# Design review: a minibinder against a bacterial DUF5678 domain-containing protein

Target sequence: MSDKLSMSQIEKNFHDEWVLIEDPETTDTLQIKSGKVLWHSKDEDEVLRKFGELSPKHSAIIYIGRIIDDKVIII

Starting binder, 83 residues: DKIDNYPPGKYLIVSLEAVMQDGSTFIHRSPPMTLRQAVNFYAELERRLKVKGAVYFFVDMDGNLIDEITQEEFRELYREVNQ

The two are predicted to dock like this:
């Protein structure tokens, strides 16, 4: 159960967090459809440090949820 | 390439597809950012992570592609924004 999650499952589990995803499946416009979550945190710097430590061959780093800046809506 | 192609003061979603020194790749997708926020954020991210190569996708809040640019074009855009 530590395998691939859909974007819907990622959004449900990690709202308001940055996620590091391994082997993301993407659309042609790089929208994430699914992947294995390697790390998650409200603090992007923690996720970036983990990215450096784990050095995945293919990954994505995205923010899940509402706008970090309160003037903008995440779609 | 041209700053005039970008709506001033409006928010964008920016995606980076990056190649690292060891050949690994990663995608980074921004939260909504203005162009100024985005160029400064991604310049620092490239420096921090020592990104070797990059392609950027700039999308408006309605999902329409504004621009797809190379790393060199991004550097030109950065300079235009920050002159």
């Amino acid at each position: 159960m530590s395998d691939k999650l859909s974007m819907s499952q990622i959004e449900k589990n990690f709202h308001d967090e940055w996620v590091l995803i391994e082997d993301p499946e993407t659309t042609d416009t790089l929208q994430i459809k699914s992947g294995k979550v390697l790390w998650h945190s409200k603090d992007e710097d923690e996720v970036l440090r983990k990215f450096g430590e784990l050095s995945p061959k293919h990954s994505a780093i995205i923010y899940i949820g509402r706008i970090i800046d309160d003037k903008v809506i995440i779609i | 390439d041209k700053i005039d192609n970008y709506p001033p003061g409006k928010y964008l979603i920016v995606s980076l597809e990056a190649v690292m020194q060891d050949g690994s790749t990663f995608i980074h997708r921004s939260p909504p950012m203005t162009l100024r926020q985005a160029v400064n954020f991604y310049a620092e991210l490239e420096r921090r992570l020592k990104v070797k190569g990059a392609v950027y996708f700039f999308v408006d809040m309605d999902g329409n592609l504004i621009d797809e640019i190379t790393q060199e074009e991004f550097r030109e855009l950065y300079r235009e924004v920050n002159q």

The site centered on an exposed strand of the target. The binder's second strand paired with it, with Thr25, Ile27 and Arg29 making backbone hydrogen bonds to target Lys57, Ser59 and Ile61. On one side, the binder's first helix met a target helix carrying Glu44, Asp45, Leu48 and Phe51. On the other, the binder's sheet covered Leu30 in a target loop.

All structures here were modelled, and every outcome is a prediction from scoring the modelled interface, not a measurement. Each mutant was made from and compared with the current lead, initially the starting binder.

## 1. Phe26His and Arg29Gln

The calculation disfavored this pair. Binder His26 gained a hydrogen bond to target Ser59, but Gln29 lost the arginine's bond to target Gln31. The binder also shifted, separating its His28 from target Trp18 and Glu44, so the losses may have outweighed the gains.

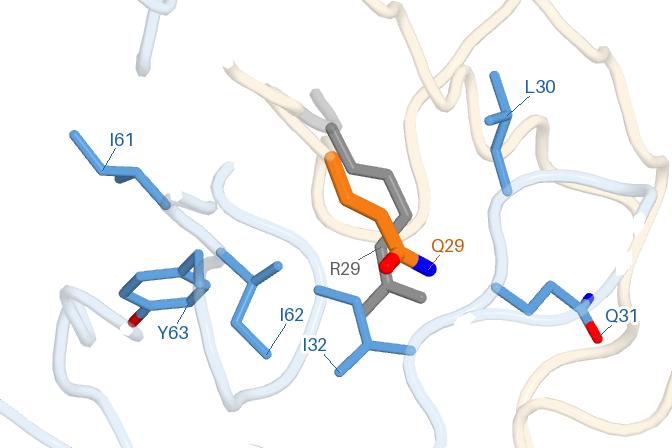
Arg29Gln is shown near target Gln31, Ile61 and Ile62, with the old side chain gray, the new one orange and target residues blue. Here and below, any dashes link polar atoms that lie close in one sampled model; the text goes by what most predictions agree on, which may be fewer bonds.

## 2. Met20Arg and Met61Glu

These edits were expected to hurt. Binder Arg20 still lay against target Phe51, and position 61 remained without steady contact. The cost may have come from a repositioning that broke the salt bridge between binder Arg48 and target Asp45.

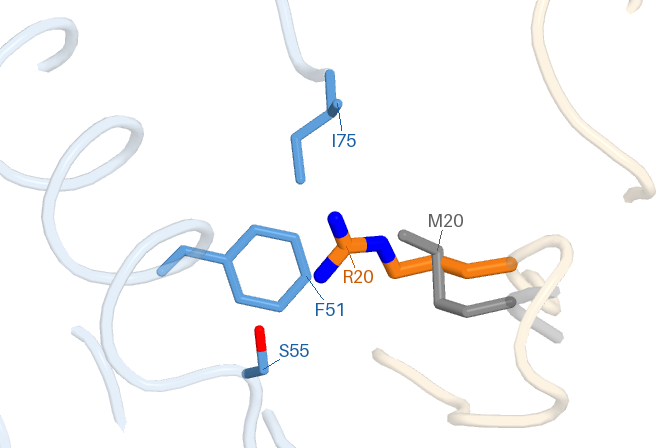
Met20Arg is shown with target Phe51, Ser55 and Ile75.

## 3. Ile27Trp and Leu49Tyr

This mutant was far inferior by the score. Binder Trp27 kept the isoleucine's partners, and Tyr49 gained a hydrogen bond to the backbone of target Leu48, although binder Arg48 stopped touching that leucine. The contacts did not explain so large a decline.

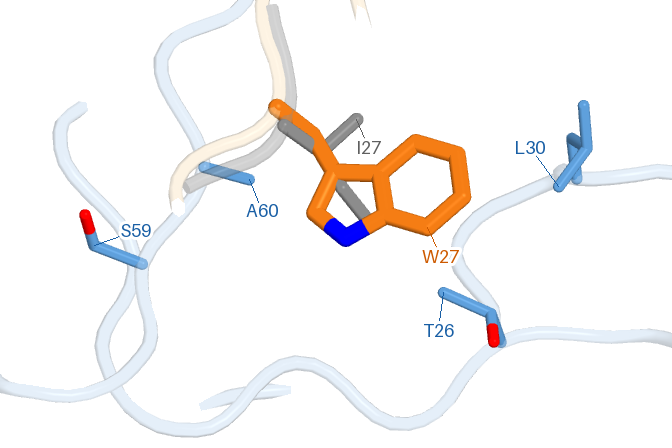
Ile27Trp appears beside target Leu30, Ser59 and Ala60.

## 4. Ile27His and Pro32Tyr

The calculation strongly disfavored these edits. In a binder loop, Tyr32 reached target Arg66. Binder His27 preserved the strand pairing, but positions 27 and 57 both lost target Leu30, suggesting that a polar ring was a poor neighbor for this hydrophobic side chain.

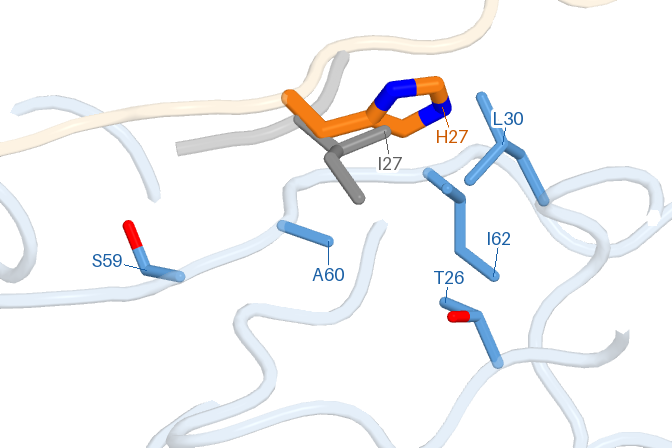
Ile27His is drawn with target Leu30, Ala60 and Ile62.

## 5. Ile27Leu and Arg48Tyr

By the score, this pair was inferior. The binder shifted, and its Leu27 touched target Ile32 in place of Leu30. Binder Tyr48 had no steady partner, so losing the arginine's charge pairing with target Asp45 was a plausible cost.

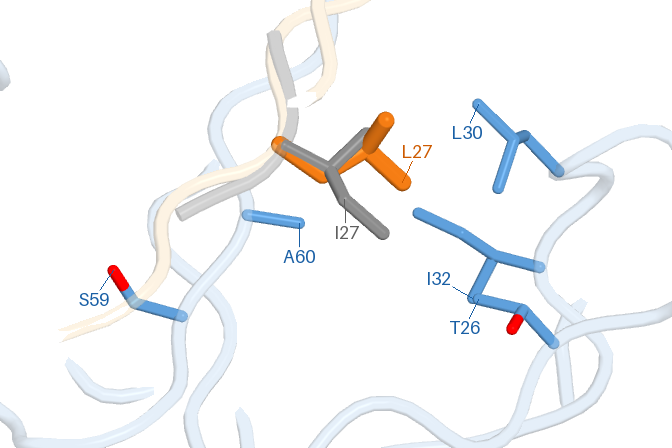
Ile27Leu is shown among target Leu30, Ile32 and Ala60.

## 6. Thr25Asn and Arg48Phe

This combination was expected to hurt. Binder Asn25 held the backbone pairing but lost the threonine's hydrogen bond to target His58. Binder Phe48 only grazed target Leu48 and could not form a salt bridge. Either polar loss could have mattered.

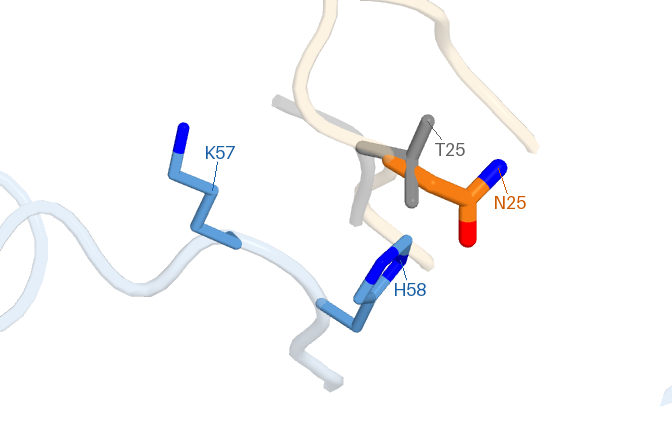
Thr25Asn appears next to target Lys57 and His58.

## 7. Tyr11Phe and His28Tyr

The score was essentially unchanged, and the edits were not kept. Like histidine, binder Tyr28 rested against target Trp18 and Ile61 and hydrogen-bonded to Glu44, suggesting that either polar aromatic ring could serve. Binder position 11 lost only a glancing contact with target Asp69.

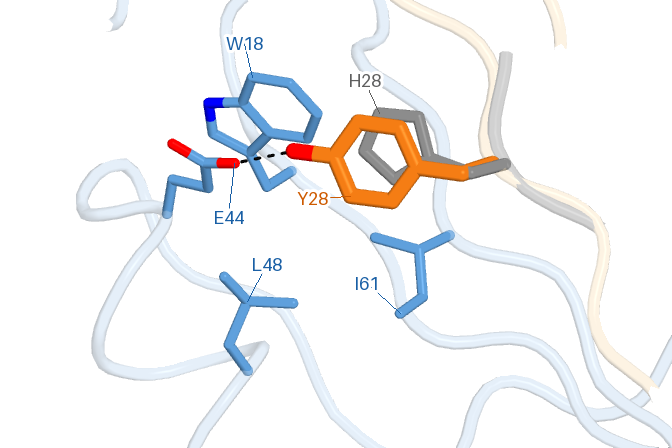
His28Tyr is drawn with target Trp18, Glu44 and Ile61.

## 8. Glu17Gln and Ile27Asn

These edits were expected to hurt considerably. Binder Gln17 stayed on target Leu30, but binder Asn27 lost that contact and the binding position moved. Asparagine is polar and less suited to strands than isoleucine, which may have contributed.

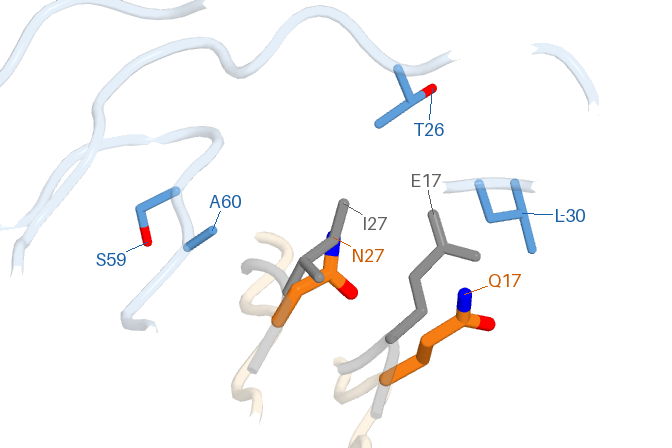
Ile27Asn and Glu17Gln are shown near target Thr26, Leu30 and Ala60.

## 9. His28Arg and Phe41Leu

The pair was heavily disfavored by the calculation. Binder Arg28 kept the histidine's packing and formed a salt bridge with target Glu44, while binder Leu41 lost the phenylalanine's contact with that glutamate. The new charge pair apparently could not make up for removing the rings.

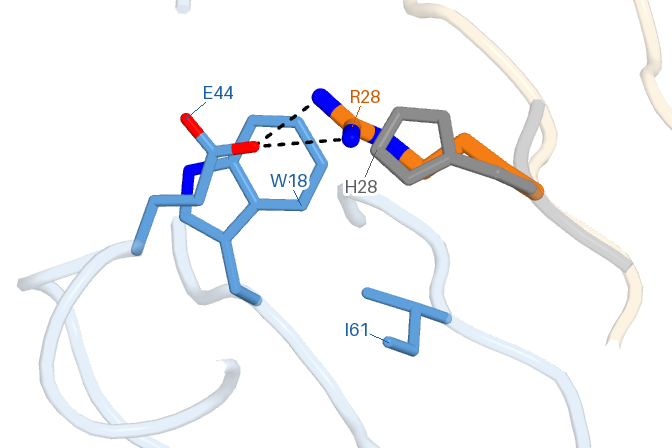
His28Arg appears with target Trp18, Glu44 and Ile61.

## 10. Phe57Trp and Val59Tyr

The calculation favored this mutant, and it became the current lead. On the binder's third strand, Trp57 kept the contact with target Leu30 using a larger ring. Binder Tyr59 hydrogen-bonded to the backbone of target Thr29, where valine had made no steady contact. Fuller coverage of the target loop probably helped, though neither edit was tested alone.

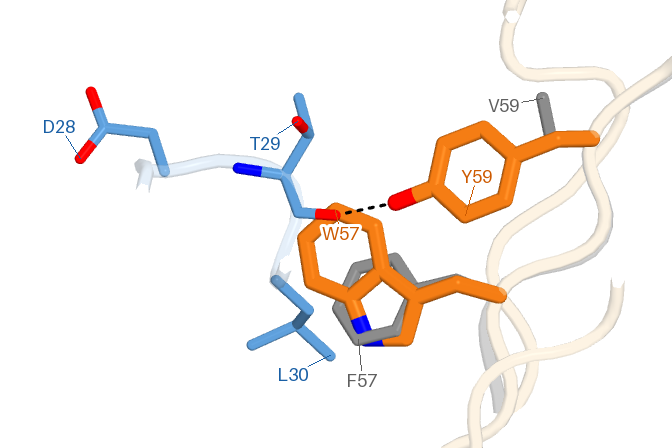
Phe57Trp and Val59Tyr are drawn beside target Asp28, Thr29 and Leu30.

## 11. His28Gly and Trp57Tyr

Against the new lead, this mutant was far inferior by the score. Binder Tyr57 still touched target Leu30. Binder Gly28, lacking a side chain, lost target Trp18 and Glu44 and scarcely reached Ile61, and the binder shifted. The emptied space and a more flexible strand were likely costs.

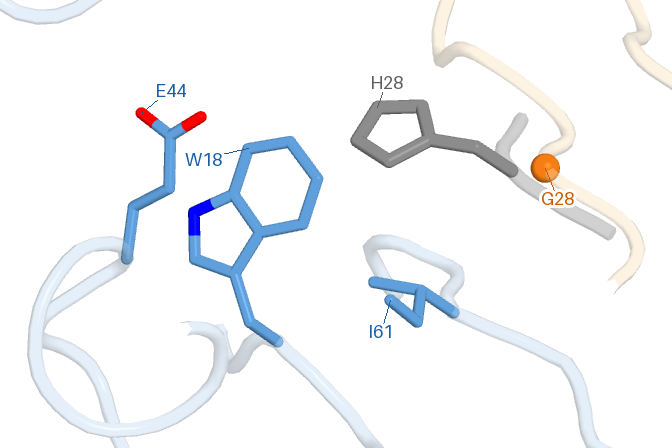
His28Gly is shown opposite target Trp18, Glu44 and Ile61.

## 12. Glu17Arg and Met61Tyr

The calculation was indifferent to these edits, so the current lead stood. Binder position 17 touched target Leu30 with either charge, perhaps through the nonpolar stem of each side chain. Binder position 61, which met target Val72 in the current lead, exchanged it for Ile67.

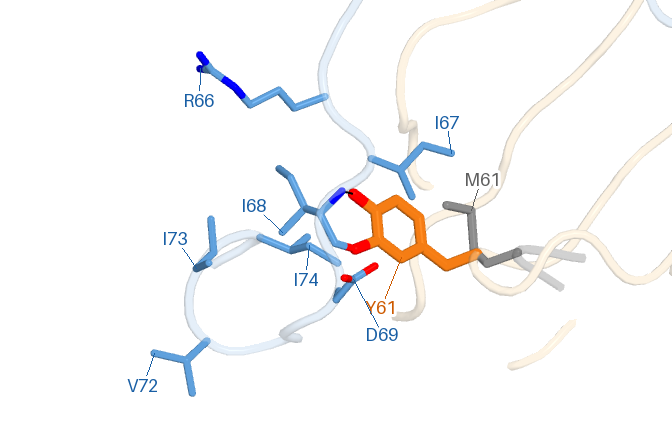
Met61Tyr appears near target Ile67 and Val72.

## 13. Tyr11Phe and Phe26Tyr

This mutant was expected to hurt badly. Binder Phe11 met target Ile74, and binder Tyr26 retained target Phe51 and Ser59, so the contacts offered no clear cause. Because Tyr11Phe had been tolerated in mutant 7, suspicion fell on the added hydroxyl at position 26.

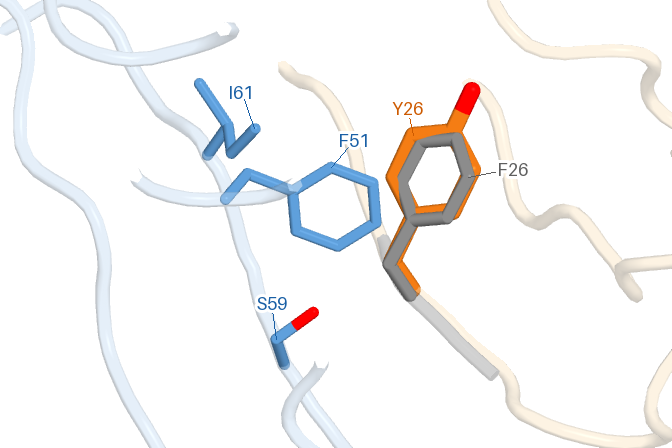
Phe26Tyr is drawn with target Phe51, Ser59 and Ile61.

## 14. Thr25Gln and Phe26Ser

These edits were disfavored by the calculation. Binder Gln25 kept the bond to target His58 and added packing against it. Binder Ser26 still touched target Phe51 and hydrogen-bonded to Ser59, but the polar gains may not have replaced the broad surface of a ring.

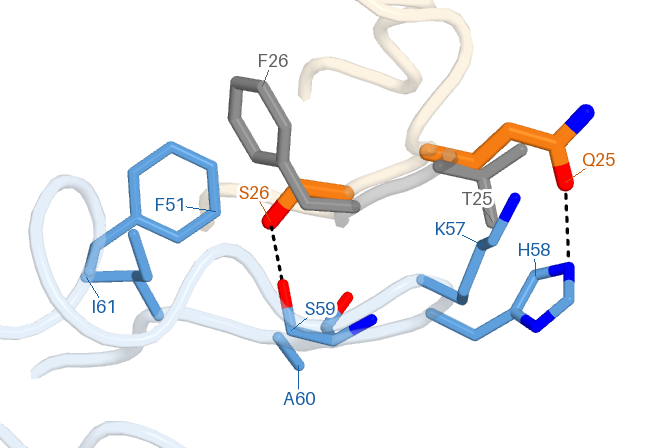
Thr25Gln and Phe26Ser are shown with target Phe51, His58 and Ser59.

## 15. Met33Val and Arg48Met

The result was inferior by the score. Binder position 33 had no steady contact before or after, whereas Met48 lost the salt bridge to target Asp45 and only brushed Leu48. Together with mutants 5 and 6, this suggested that the arginine's charge mattered.

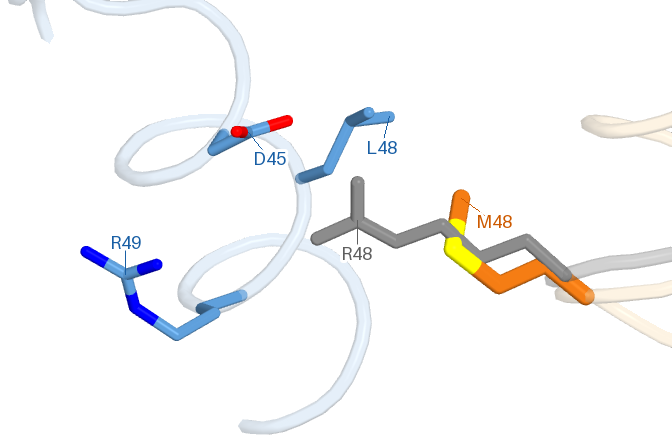
Arg48Met appears beside target Asp45, Leu48 and Arg49.

## 16. Pro31Leu and Pro32Val

These loop edits were expected neither to help nor to hurt, and were not carried forward. Binder Leu31 took over the proline's packing against target Trp18 and Tyr63. Binder Val32 traded target Ile73 and Ile75 for Ile67 and Lys71. The rigidity of proline seemed dispensable here.

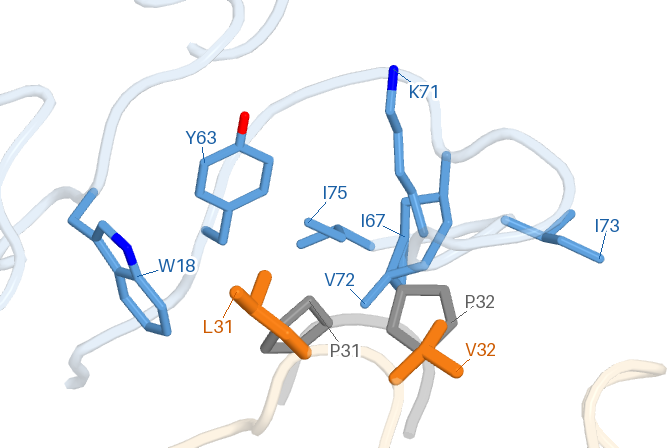
Pro31Leu and Pro32Val are drawn near target Trp18, Tyr63, Ile67 and Ile73.

## 17. Ser24Asn and Arg29Gln

This pair scored about level with the current lead, which was retained. Binder Asn24 added hydrogen bonds to target Ser55 and Pro56, perhaps merely replacing bonds to water. Binder Gln29 kept the backbone bond to target Ile61 and the packing against Ile62. Unlike in mutant 1, the arginine had no bond to target Gln31 to lose.

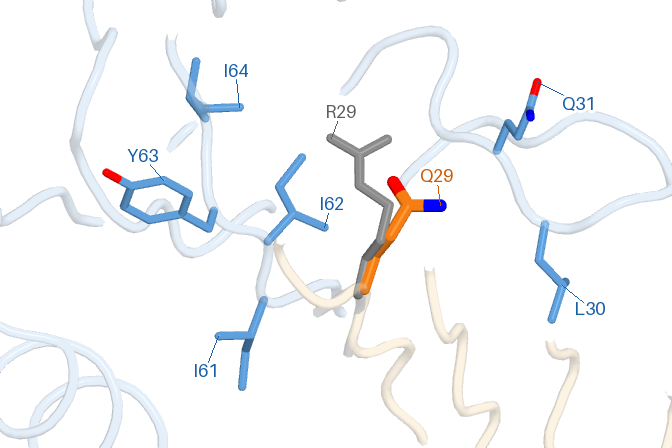
Arg29Gln is shown with target Gln31, Ile61 and Ile62.

## 18. Ile27Glu and Pro31Leu

The calculation disfavored this mutant. Both edited positions kept their partners, but binder Glu17, Arg29 and Phe41 lost their packing against target Leu30, Ile62 and Glu44, respectively. Pro31Leu had been tolerated in mutant 16, making a charge beside target Ala60 the likelier problem.

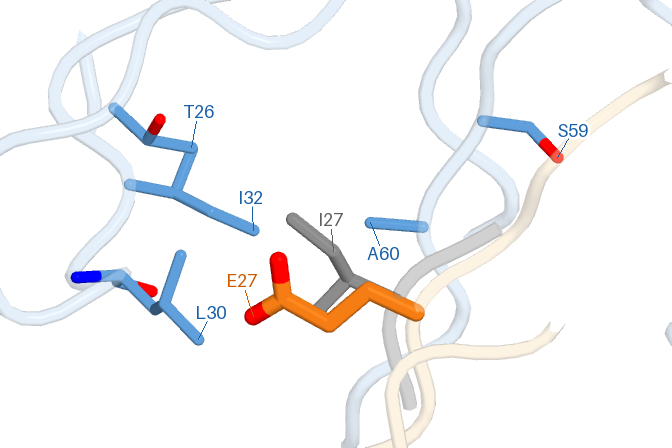
Ile27Glu appears among target Leu30, Ile32 and Ala60.

## 19. Phe26His and Phe41Tyr

Superior by the score, this mutant became the current lead. Binder His26 kept target Phe51, hydrogen-bonded to Ser59 and reached Ala60 and Ile61. Binder Tyr41 preserved the packing against target Glu44 and added a hydrogen bond to it. Elsewhere, binder Ile27 gained target Ile32, while binder His28 lost target Trp18. Since Phe26His had also appeared in the disfavored mutant 1, the gain may have depended on Tyr41 or on the changed background.

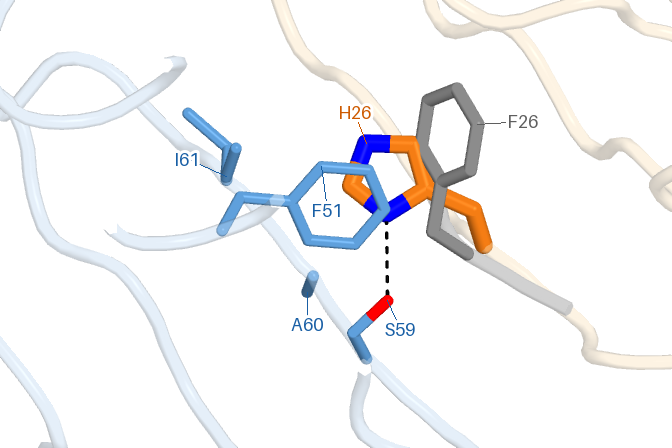
Phe26His is drawn with target Phe51, Ser59, Ala60 and Ile61.

## The best design

Mutant 19 was the best design overall and far superior to the start by the score. It carried Phe26His, Phe41Tyr, Phe57Trp and Val59Tyr, and its interface was predicted with confidence.

Final sequence: DKIDNYPPGKYLIVSLEAVMQDGSTHIHRSPPMTLRQAVNYYAELERRLKVKGAVYWFYDMDGNLIDEITQEEFRELYREVNQ

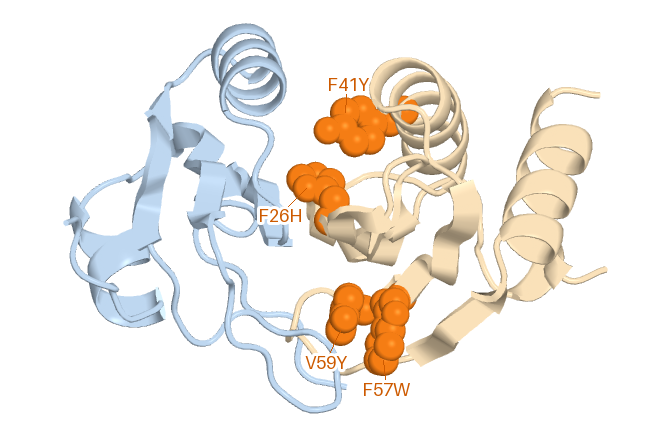
The whole final complex is shown with the target pale blue, the binder pale orange and the side chains that differ from the start as orange spheres.

## What this target wants from a binder

The predictions favored a binder strand paired with target residues 57 to 63. At binder position 27 they preferred isoleucine, whose hydrophobic, beta-branched side chain plausibly suited both the strand and target Leu30, Ile32 and Ala60. Position 28 accepted histidine or tyrosine, rings able to bond to target Glu44. Position 26 did best with phenylalanine or, alongside Tyr41, histidine against target Phe51.

On the flanks, the predictions favored binder Tyr41 and Arg48 facing target Glu44 and Asp45, and binder Trp57 and Tyr59 covering the target loop at Thr29 and Leu30. Both favored mutants added hydrogen bonds while preserving aromatic packing. Binder positions 17, 24, 31, 32 and 61 tolerated some change without predicted gain.

The calculations argued against replacing binder Ile27, removing the charge at 48, dropping the rings at 28 and 41, or placing tyrosine or serine at 26. Because every edit was tested in a pair, these assignments to single positions remain inferences.